# Side-chain chemistry of a minibinder against a biotin ligase

An exposed β-strand poses two chemical problems for a binder: its backbone needs hydrogen-bond partners to replace water, and the charged and oily side chains around it need compatible neighbours. The site here, on biotin–[acetyl-CoA-carboxylase] ligase from unclassified Elusimicrobiota, combined such a strand with nearby helices and loops.

Target sequence: MLKIIRLSKVDSTQNFAKKIADKANDNTVVISDIQTRGRGRFERTWSSQKGGLYFSIILKPRIKLNEIFILTYQMALAVLDSLSKYSEIKLKWPNDVIIKDKKQQKYRKICGILTESSIRRNKLNWVIIGVGIDINNTLPKSLRNIAISLKEIIKKDTSLELVFAKVIKNFNNYYNNYTYNKTIRKYKTNLAIPNENITFIYNNNKYIGKISKVRNDGGLELILPNQITKIFYSGNIILP

Starting minibinder, 79 residues: MEFEEFIKKADIIEGRAFIDSNGSIIKVLLLEGNPEKPDYPFVVKYGYLGESIIYFKDEKEAEKALEKLKKKYEKLAKE

A model of the two together, with the target as the first chain:
Amino acid sequence: MLKIIRLSKVDSTQNFAKKIADKANDNTVVISDIQTRGRGRFERTWSSQKGGLYFSIILKPRIKLNEIFILTYQMALAVLDSLSKYSEIKLKWPNDVIIKDKKQQKYRKICGILTESSIRRNKLNWVIIGVGIDINNTLPKSLRNIAISLKEIIKKDTSLELVFAKVIKNFNNYYNNYTYNKTIRKYKTNLAIPNENITFIYNNNKYIGKISKVRNDGGLELILPNQITKIFYSGNIILP
Amino acid sequence: MEFEEFIKKADIIEGRAFIDSNGSIIKVLLLEGNPEKPDYPFVVKYGYLGESIIYFKDEKEAEKALEKLKKKYEKLAKE
């Protein structure tokens, strides 16, 4: 049963969720108006930005350890579905939600997703998915090339509660009703796969190549200039 | 040894795995069973894809190391 814990201020929803995760039921959501220590790679100070949507969800599914990434995909799809009426939205492997700025004809990140799992005695203890969506906030100038808020696209505020309710509803539909294979197929349909070469960063190594596909096991298949195919399960795609 | 391969060969007592906001996988795991060093039955694997390894004779010392590393990588995963 869905449970929502609402906070006005917290260091991070992820930290709060971890403190209660062992005792919390599956599908417990922690949402806060303000995070003082929330972070993502491209946004080190998300916690200070007024108008963003910040929440964490505690999950206790009966899945294999190598299937945890599916939950990240389901959250990304839920965010995509919830924002699709405002502009063209795609996914960037593995866990970025990107949205089209129609004036510049470029996609930029609108949502950061962090997934943390606890494992005990070879079994999944819990998963916590932290979500930060740029809705009504204004991004720092240093990030405007790679990220965007919904307000910057549509030039007006949007109800955070309305967006939150849609995301949770759409996520729970995926979480309760989609199989592993259905999730992967839907994820692939929504992937950004450019025709050009991309730069790929893995373990401080740079690769230049063309995205062939995302495999059914979640791996990224990259075709290198020498026509050799390489498969990655982690890393960062830099789109052209 | 890859994460999936290592799971098949050793028991995970406790751990954390993160998929950070850049898609990088971080693991911090306490394991029991060490075919390479039988006198050191407790192993902590940690870092990106769990590439770093510390061996322990004593479970409590391994647990202390695990907790320290969990805090370190929780902080790093959020950056």

All structures and binding changes described here were computed predictions, with none measured in a laboratory.

At the start, the binder's first strand made backbone hydrogen bonds along the target from Thr115 to Asn122, while its second helix reached the target's Gln14, Asn15 and Lys18. Each mutant was made from, and compared with, the best binder so far, called the parent sequence.

## Aspartate 11 to arginine and arginine 16 to lysine

Predicted affinity after changing aspartate 11 to arginine and arginine 16 to lysine turned out far lower. On the binder's first strand, Asp11 had hydrogen-bonded to target Asn122. Arg16 had formed a salt bridge with target Glu116, hydrogen-bonded to Ser118 and rested against Trp126. The mutant could not be placed reliably on the target, and neither mutation could be blamed alone.

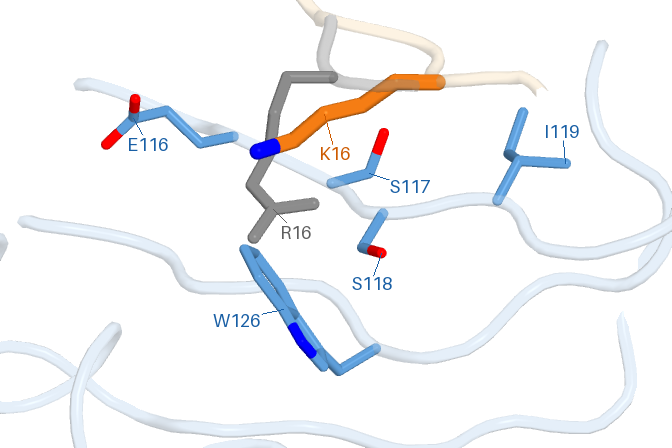
Arginine 16 to lysine, with the old side chain gray, the new one orange, and target residues including Glu116, Ser118 and Trp126 blue. Only one of the repeated predictions is pictured each time, with dashes for its possible hydrogen bonds; the discussion ignores those that don't recur across predictions.

## Glutamate 74 to aspartate

Changing glutamate 74 to aspartate loosened the parent sequence's modelled grip. From the binder's second helix, Glu74 had formed a salt bridge with target Lys18 while lying near the like-charged target Glu116. Aspartate keeps the charge but is one carbon shorter, so it may have reached the lysine poorly, though no dependable complex was available to confirm this.

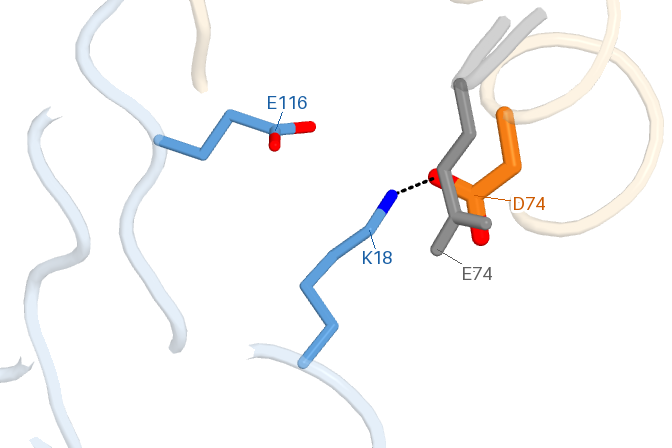
Glutamate 74 to aspartate, beside target Lys18 and Glu116.

## Arginine 16 to serine

The prediction was that arginine 16 to serine greatly weakened binding. The binder's position became uncertain. Small, neutral serine presumably could replace neither the salt bridge to target Glu116 nor the reach to target Trp126.

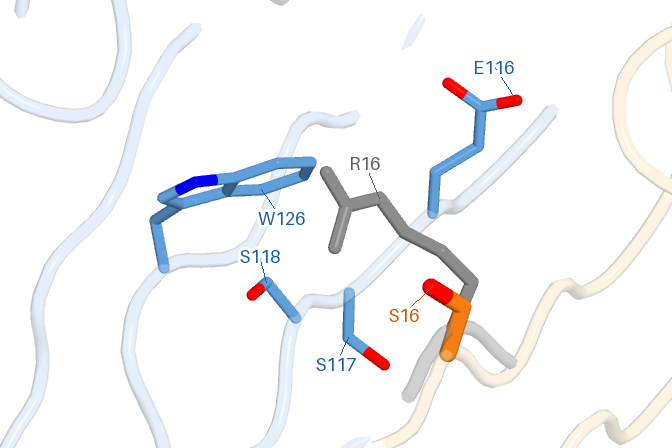
Arginine 16 to serine, with target Glu116, Ser118 and Trp126.

## Arginine 16 to isoleucine

The computed affinity of the arginine 16 to isoleucine mutant came out far behind that of the parent sequence. Isoleucine suits strands and offers hydrophobic bulk, yet no convincing complex emerged. This suggested that the patch formed by target Glu116, Ser118 and Trp126 needed arginine's length and charged, hydrogen-bonding tip.

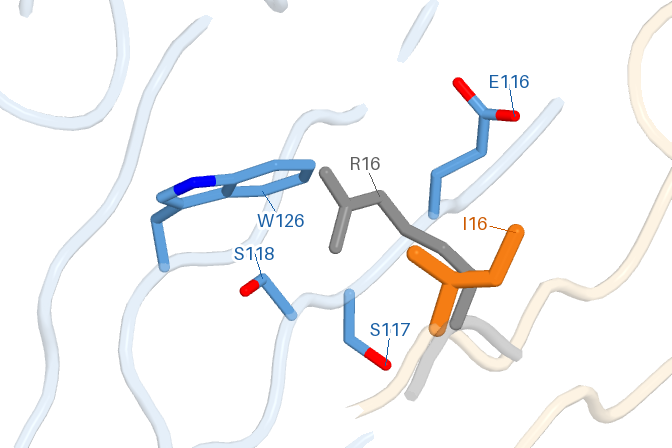
Arginine 16 to isoleucine, with target Glu116, Ser118 and Trp126.

## Isoleucine 13 to tryptophan and aspartate 20 to methionine

Against the parent sequence, isoleucine 13 to tryptophan with aspartate 20 to methionine ranked far lower for predicted binding. Both first-strand residues had made hydrogen bonds involving backbone, Ile13 with target Arg121 and Asp20 with target Asn95. Those contacts did not explain the loss, and the mutant's placement was unresolved.

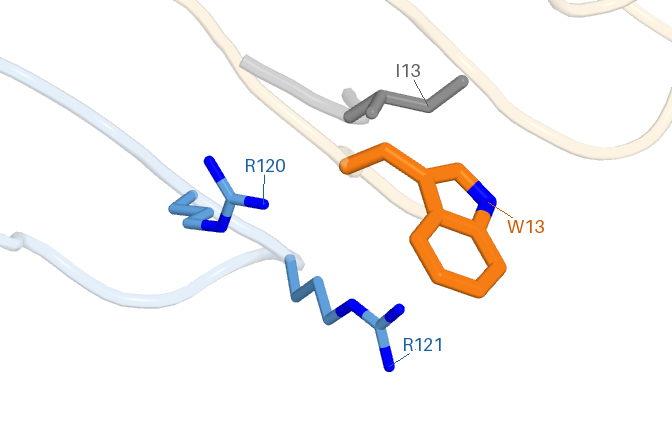
Isoleucine 13 to tryptophan, near target Arg120 and Arg121.

## Phenylalanine 18 to asparagine and lysine 78 to asparagine

For phenylalanine 18 to asparagine with lysine 78 to asparagine, the verdict was a predicted loss. The binder's Phe18 had lain against target Glu116, while its helical Lys78 had touched target Gln14 and hydrogen-bonded to Asn15. The shorter asparagines may have given up contact at either site, but their positions could not be established.

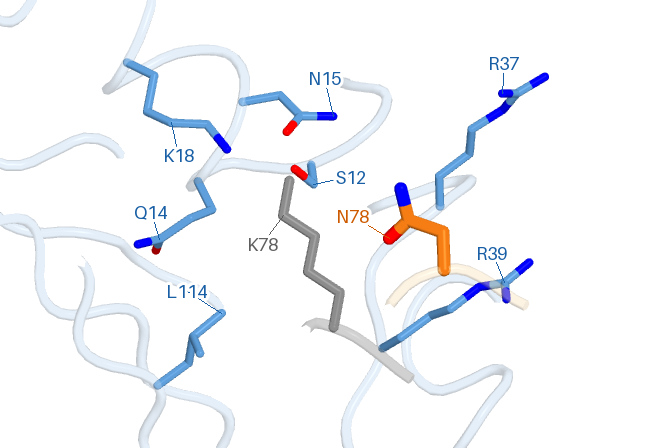
Lysine 78 to asparagine, laid onto the parent's pose near target Gln14, Asn15 and Lys18.

## Glycine 23 to serine

Modelled affinity after changing glycine 23 to serine was far lower. Gly23, in the binder's second strand, had only grazed target Pro94, Asn95, Ser234 and Gly235. The mutant had no well-defined binding mode. Perhaps there was little room for a side chain, or the backbone needed a conformation that glycine adopts most easily.

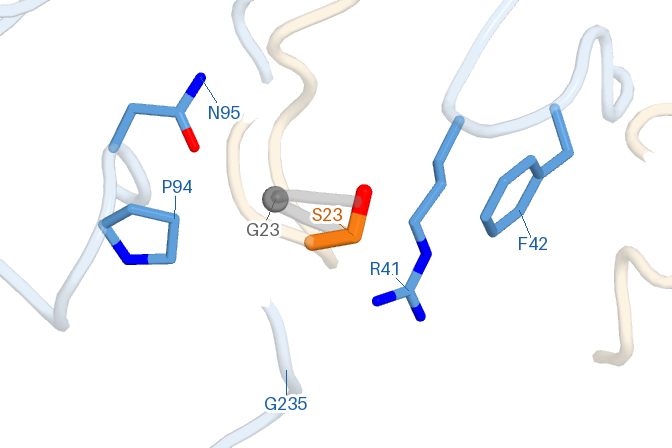
Glycine 23 to serine, near target Pro94, Asn95 and Gly235.

## Arginine 16 to glutamate and isoleucine 19 to lysine

Introducing arginine 16 to glutamate and isoleucine 19 to lysine greatly loosened the predicted grip. No trustworthy arrangement emerged, but either mutation could have been a mismatch. The first put negative charge where the binder had paired with target Glu116, and the second put positive charge where Ile19 had met the oily ring of target Phe69.

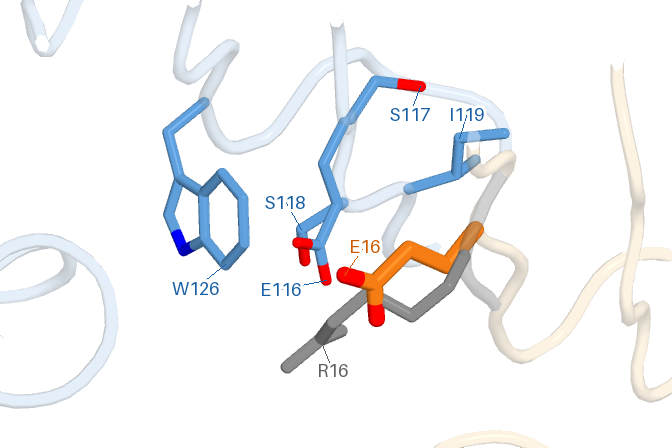
Arginine 16 to glutamate, laid onto the parent's pose beside target Glu116, Ser118 and Trp126.

## Glutamate 14 to aspartate and leucine 29 to asparagine

Glutamate 14 to aspartate with leucine 29 to asparagine was expected to weaken binding severely. Both binder residues had only brushed target Ile119, and Glu14 also Arg120, so direct contacts explained little. Aspartate and asparagine are poor strand formers and may have unsettled the binder's sheet, leaving its placement uncertain.

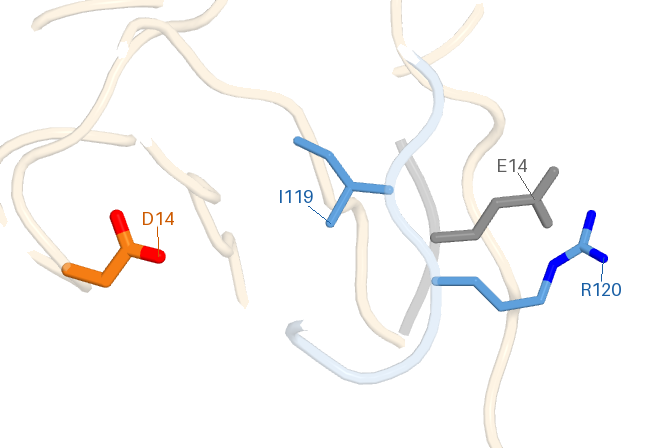
Glutamate 14 to aspartate, laid onto the parent's pose near target Ile119 and Arg120.

## Serine 21 to phenylalanine

The predicted affinity of the serine 21 to phenylalanine mutant came out far ahead. In a binder loop, Ser21 had offered only a backbone hydrogen bond to target Lys109. Phe21 kept that bond and settled against target Arg39, Gly112, Ile113 and Leu114. The ring probably covered nonpolar surface that serine had left exposed. This mutant became the parent sequence.

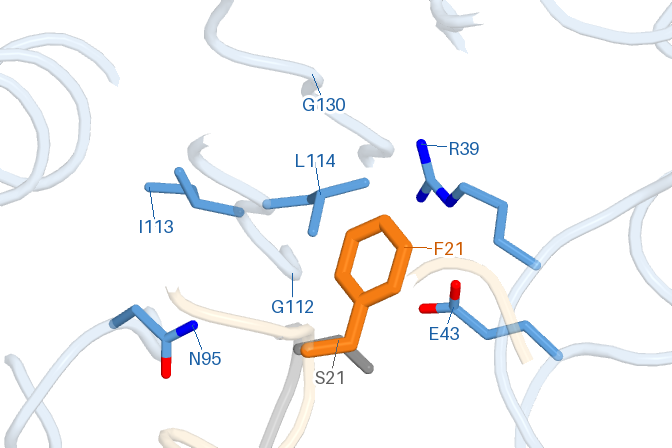
Serine 21 to phenylalanine, with target Arg39, Gly112, Ile113 and Leu114.

## Isoleucine 12 to tyrosine

Against the new parent sequence, isoleucine 12 to tyrosine ranked far lower for computed binding. The binder's Ile12 had nestled against target Ile119 and Asn122 while pairing with the backbone of Arg121 and Asn122. The mutant could not be positioned with confidence. Tyrosine's larger ring may have crowded this end of the strand pairing.

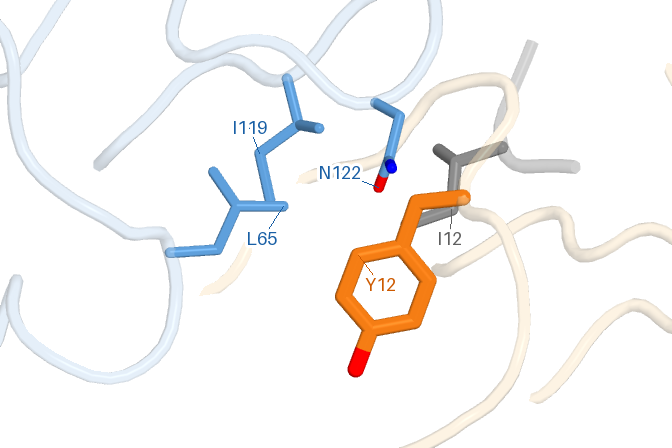
Isoleucine 12 to tyrosine, near target Leu65, Ile119 and Asn122.

## Glutamate 14 to alanine and phenylalanine 21 to serine

The verdict on glutamate 14 to alanine with phenylalanine 21 to serine was a large predicted loss. Restoring serine removed the ring that had covered target Gly112 through Leu114, a likely cause. Binder Glu14 might also have mattered despite its faint contacts, and the mutant's binding geometry remained unclear.

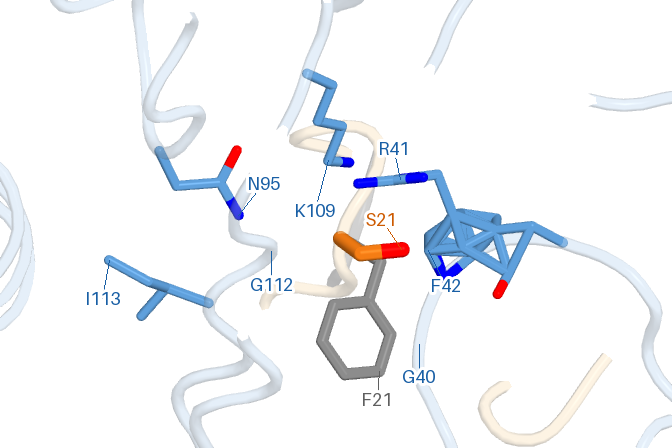
Phenylalanine 21 to serine, with target Lys109, Gly112 and Ile113.

## Glycine 15 to asparagine and lysine 78 to asparagine

Computed affinity following glycine 15 to asparagine and lysine 78 to asparagine turned out far lower. The binder's Gly15 had paired with the backbone of target Ile119, and its Lys78 had hydrogen-bonded to target Asn15 and Gly40. Crowding at the strand was plausible, but with paired mutations and no reliable complex, the cause stayed open.

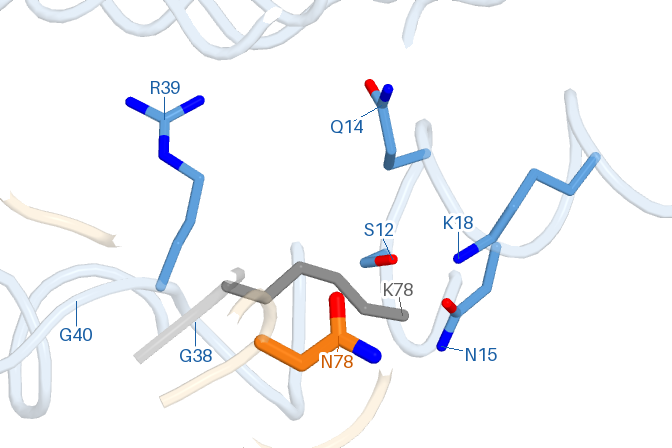
Lysine 78 to asparagine, laid onto the parent's pose near target Asn15, Lys18 and Gly40.

## Arginine 16 to tyrosine and glutamate 79 to tyrosine

Grafting arginine 16 to tyrosine and glutamate 79 to tyrosine onto the parent sequence sharply loosened its modelled grip. Arg16 had formed a salt bridge with target Glu116, and the binder's terminal Glu79 another with target Arg44. Neutral tyrosine can supply neither, which may explain why no clear binding mode was found.

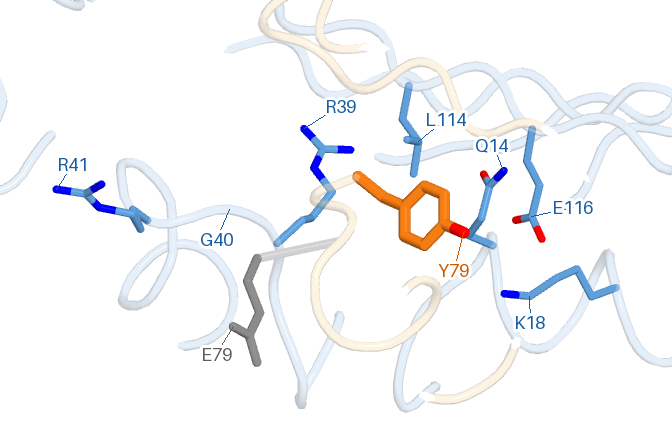
Glutamate 79 to tyrosine, laid onto the parent's pose near target Arg39, Gly40 and Arg41.

## Phenylalanine 18 to tryptophan and aspartate 39 to glutamate

Phenylalanine 18 to tryptophan with aspartate 39 to glutamate was predicted to strengthen binding. The binder's Trp18 still lay against target Glu116 and now also hydrogen-bonded to it, as an indole NH can and a phenyl ring cannot. Binder position 39, in a loop, had no consistent target contact before or after. Tryptophan was the likelier contributor, though it was not tested alone. Both mutations were carried forward.

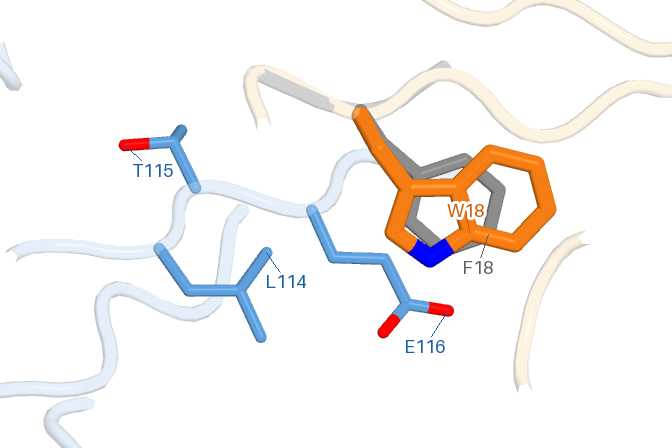
Phenylalanine 18 to tryptophan, beside target Leu114, Thr115 and Glu116.

## Asparagine 22 to histidine

The modelled affinity of the asparagine 22 to histidine mutant came out about even with that of the parent sequence. Either residue in this binder loop only skimmed target Asn95, Gly235 and Asn236. Elsewhere, binder Arg16 lost its hydrogen bond to target Ser118, and binder Ile19 its packing with target Thr115, without evident cost. The mutation was not kept.

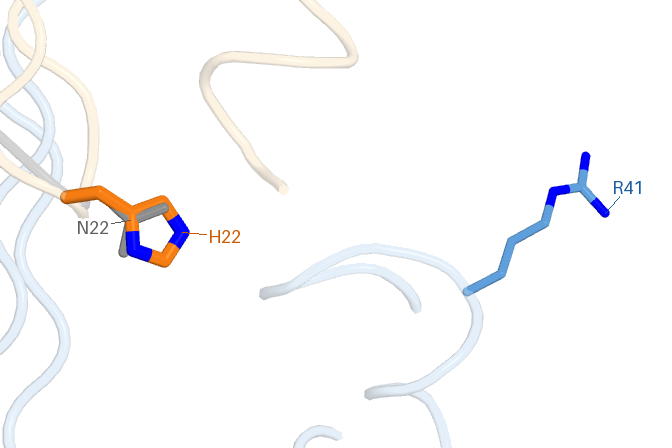
Asparagine 22 to histidine, with target Arg41.

## Serine 24 to asparagine and lysine 78 to tyrosine

Against the parent sequence, serine 24 to asparagine with lysine 78 to tyrosine ranked higher for predicted binding. Binder Lys78 had hydrogen-bonded to target Asn15 but sat near the like-charged target Lys18. Tyr78 traded that bond for hydrogen bonds to target Lys18 and Glu116, kept contact with Gln14 and reached Leu114.

Binder position 24, in the second strand, remained in light contact with target Ser234 and Gly235. Reduced repulsion and added packing at position 78 offered a plausible explanation, although the mutations were not separated. Both entered the parent sequence.

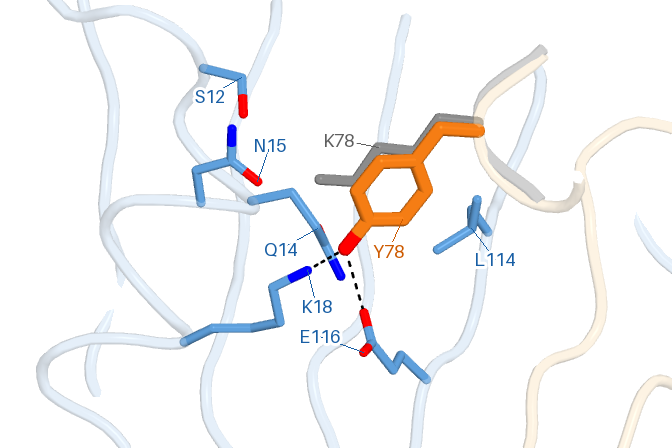
Lysine 78 to tyrosine, with target Gln14, Lys18, Leu114 and Glu116.

## Isoleucine 12 to valine and glycine 15 to aspartate

For isoleucine 12 to valine with glycine 15 to aspartate, the computed verdict was a large loss. The backbone hydrogen bonds at both positions survived, but the shorter Val12 no longer packed against target Ile119, which now met the binder's charged Asp15. Binder Ile19 also lost contact with target Phe69. Strand pairing apparently could not compensate for poorer hydrophobic matching, and the parent sequence was retained.

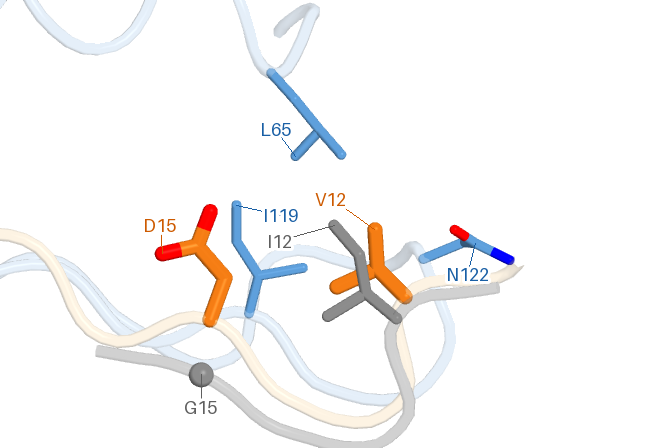
Isoleucine 12 to valine and glycine 15 to aspartate, near target Leu65, Ile119 and Asn122.

## The resulting design

The best design carried serine 21 to phenylalanine, phenylalanine 18 to tryptophan, aspartate 39 to glutamate, serine 24 to asparagine and lysine 78 to tyrosine. Its predicted binding was far better than the start's, and its interface was modelled with confidence.

Final sequence: MEFEEFIKKADIIEGRAWIDFNGNIIKVLLLEGNPEKPEYPFVVKYGYLGESIIYFKDEKEAEKALEKLKKKYEKLAYE

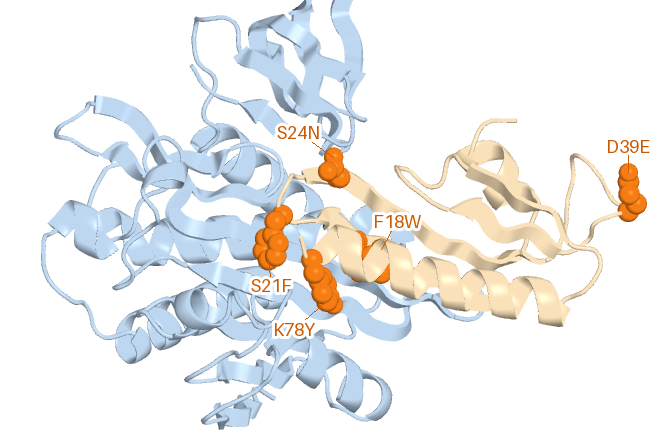
The final complex, with the target pale blue, the binder pale orange and side chains that differ from the start as orange spheres.

## What this target wanted from a binder

The predictions favored a binder strand paired along target Thr115 to Asn122, with isoleucines at binder positions 12 and 19 against target Ile119 and Phe69. Target Glu116 was best served by a long, positive arginine at binder position 16 and an aromatic hydrogen-bond donor at 18.

The clearest single gain came from a hydrophobic ring at binder position 21, over target Gly112 through Leu114. On the binder's helix, the favored design met target Lys18 with glutamate at 74 and neutral tyrosine at 78.

The predictions argued against replacing the binder's Arg16, shortening its Glu74, or placing tyrosine at 12 or serine at 23. They also disfavored polar or charged replacements for its Gly15 and Ile19, though that evidence came only from paired mutations.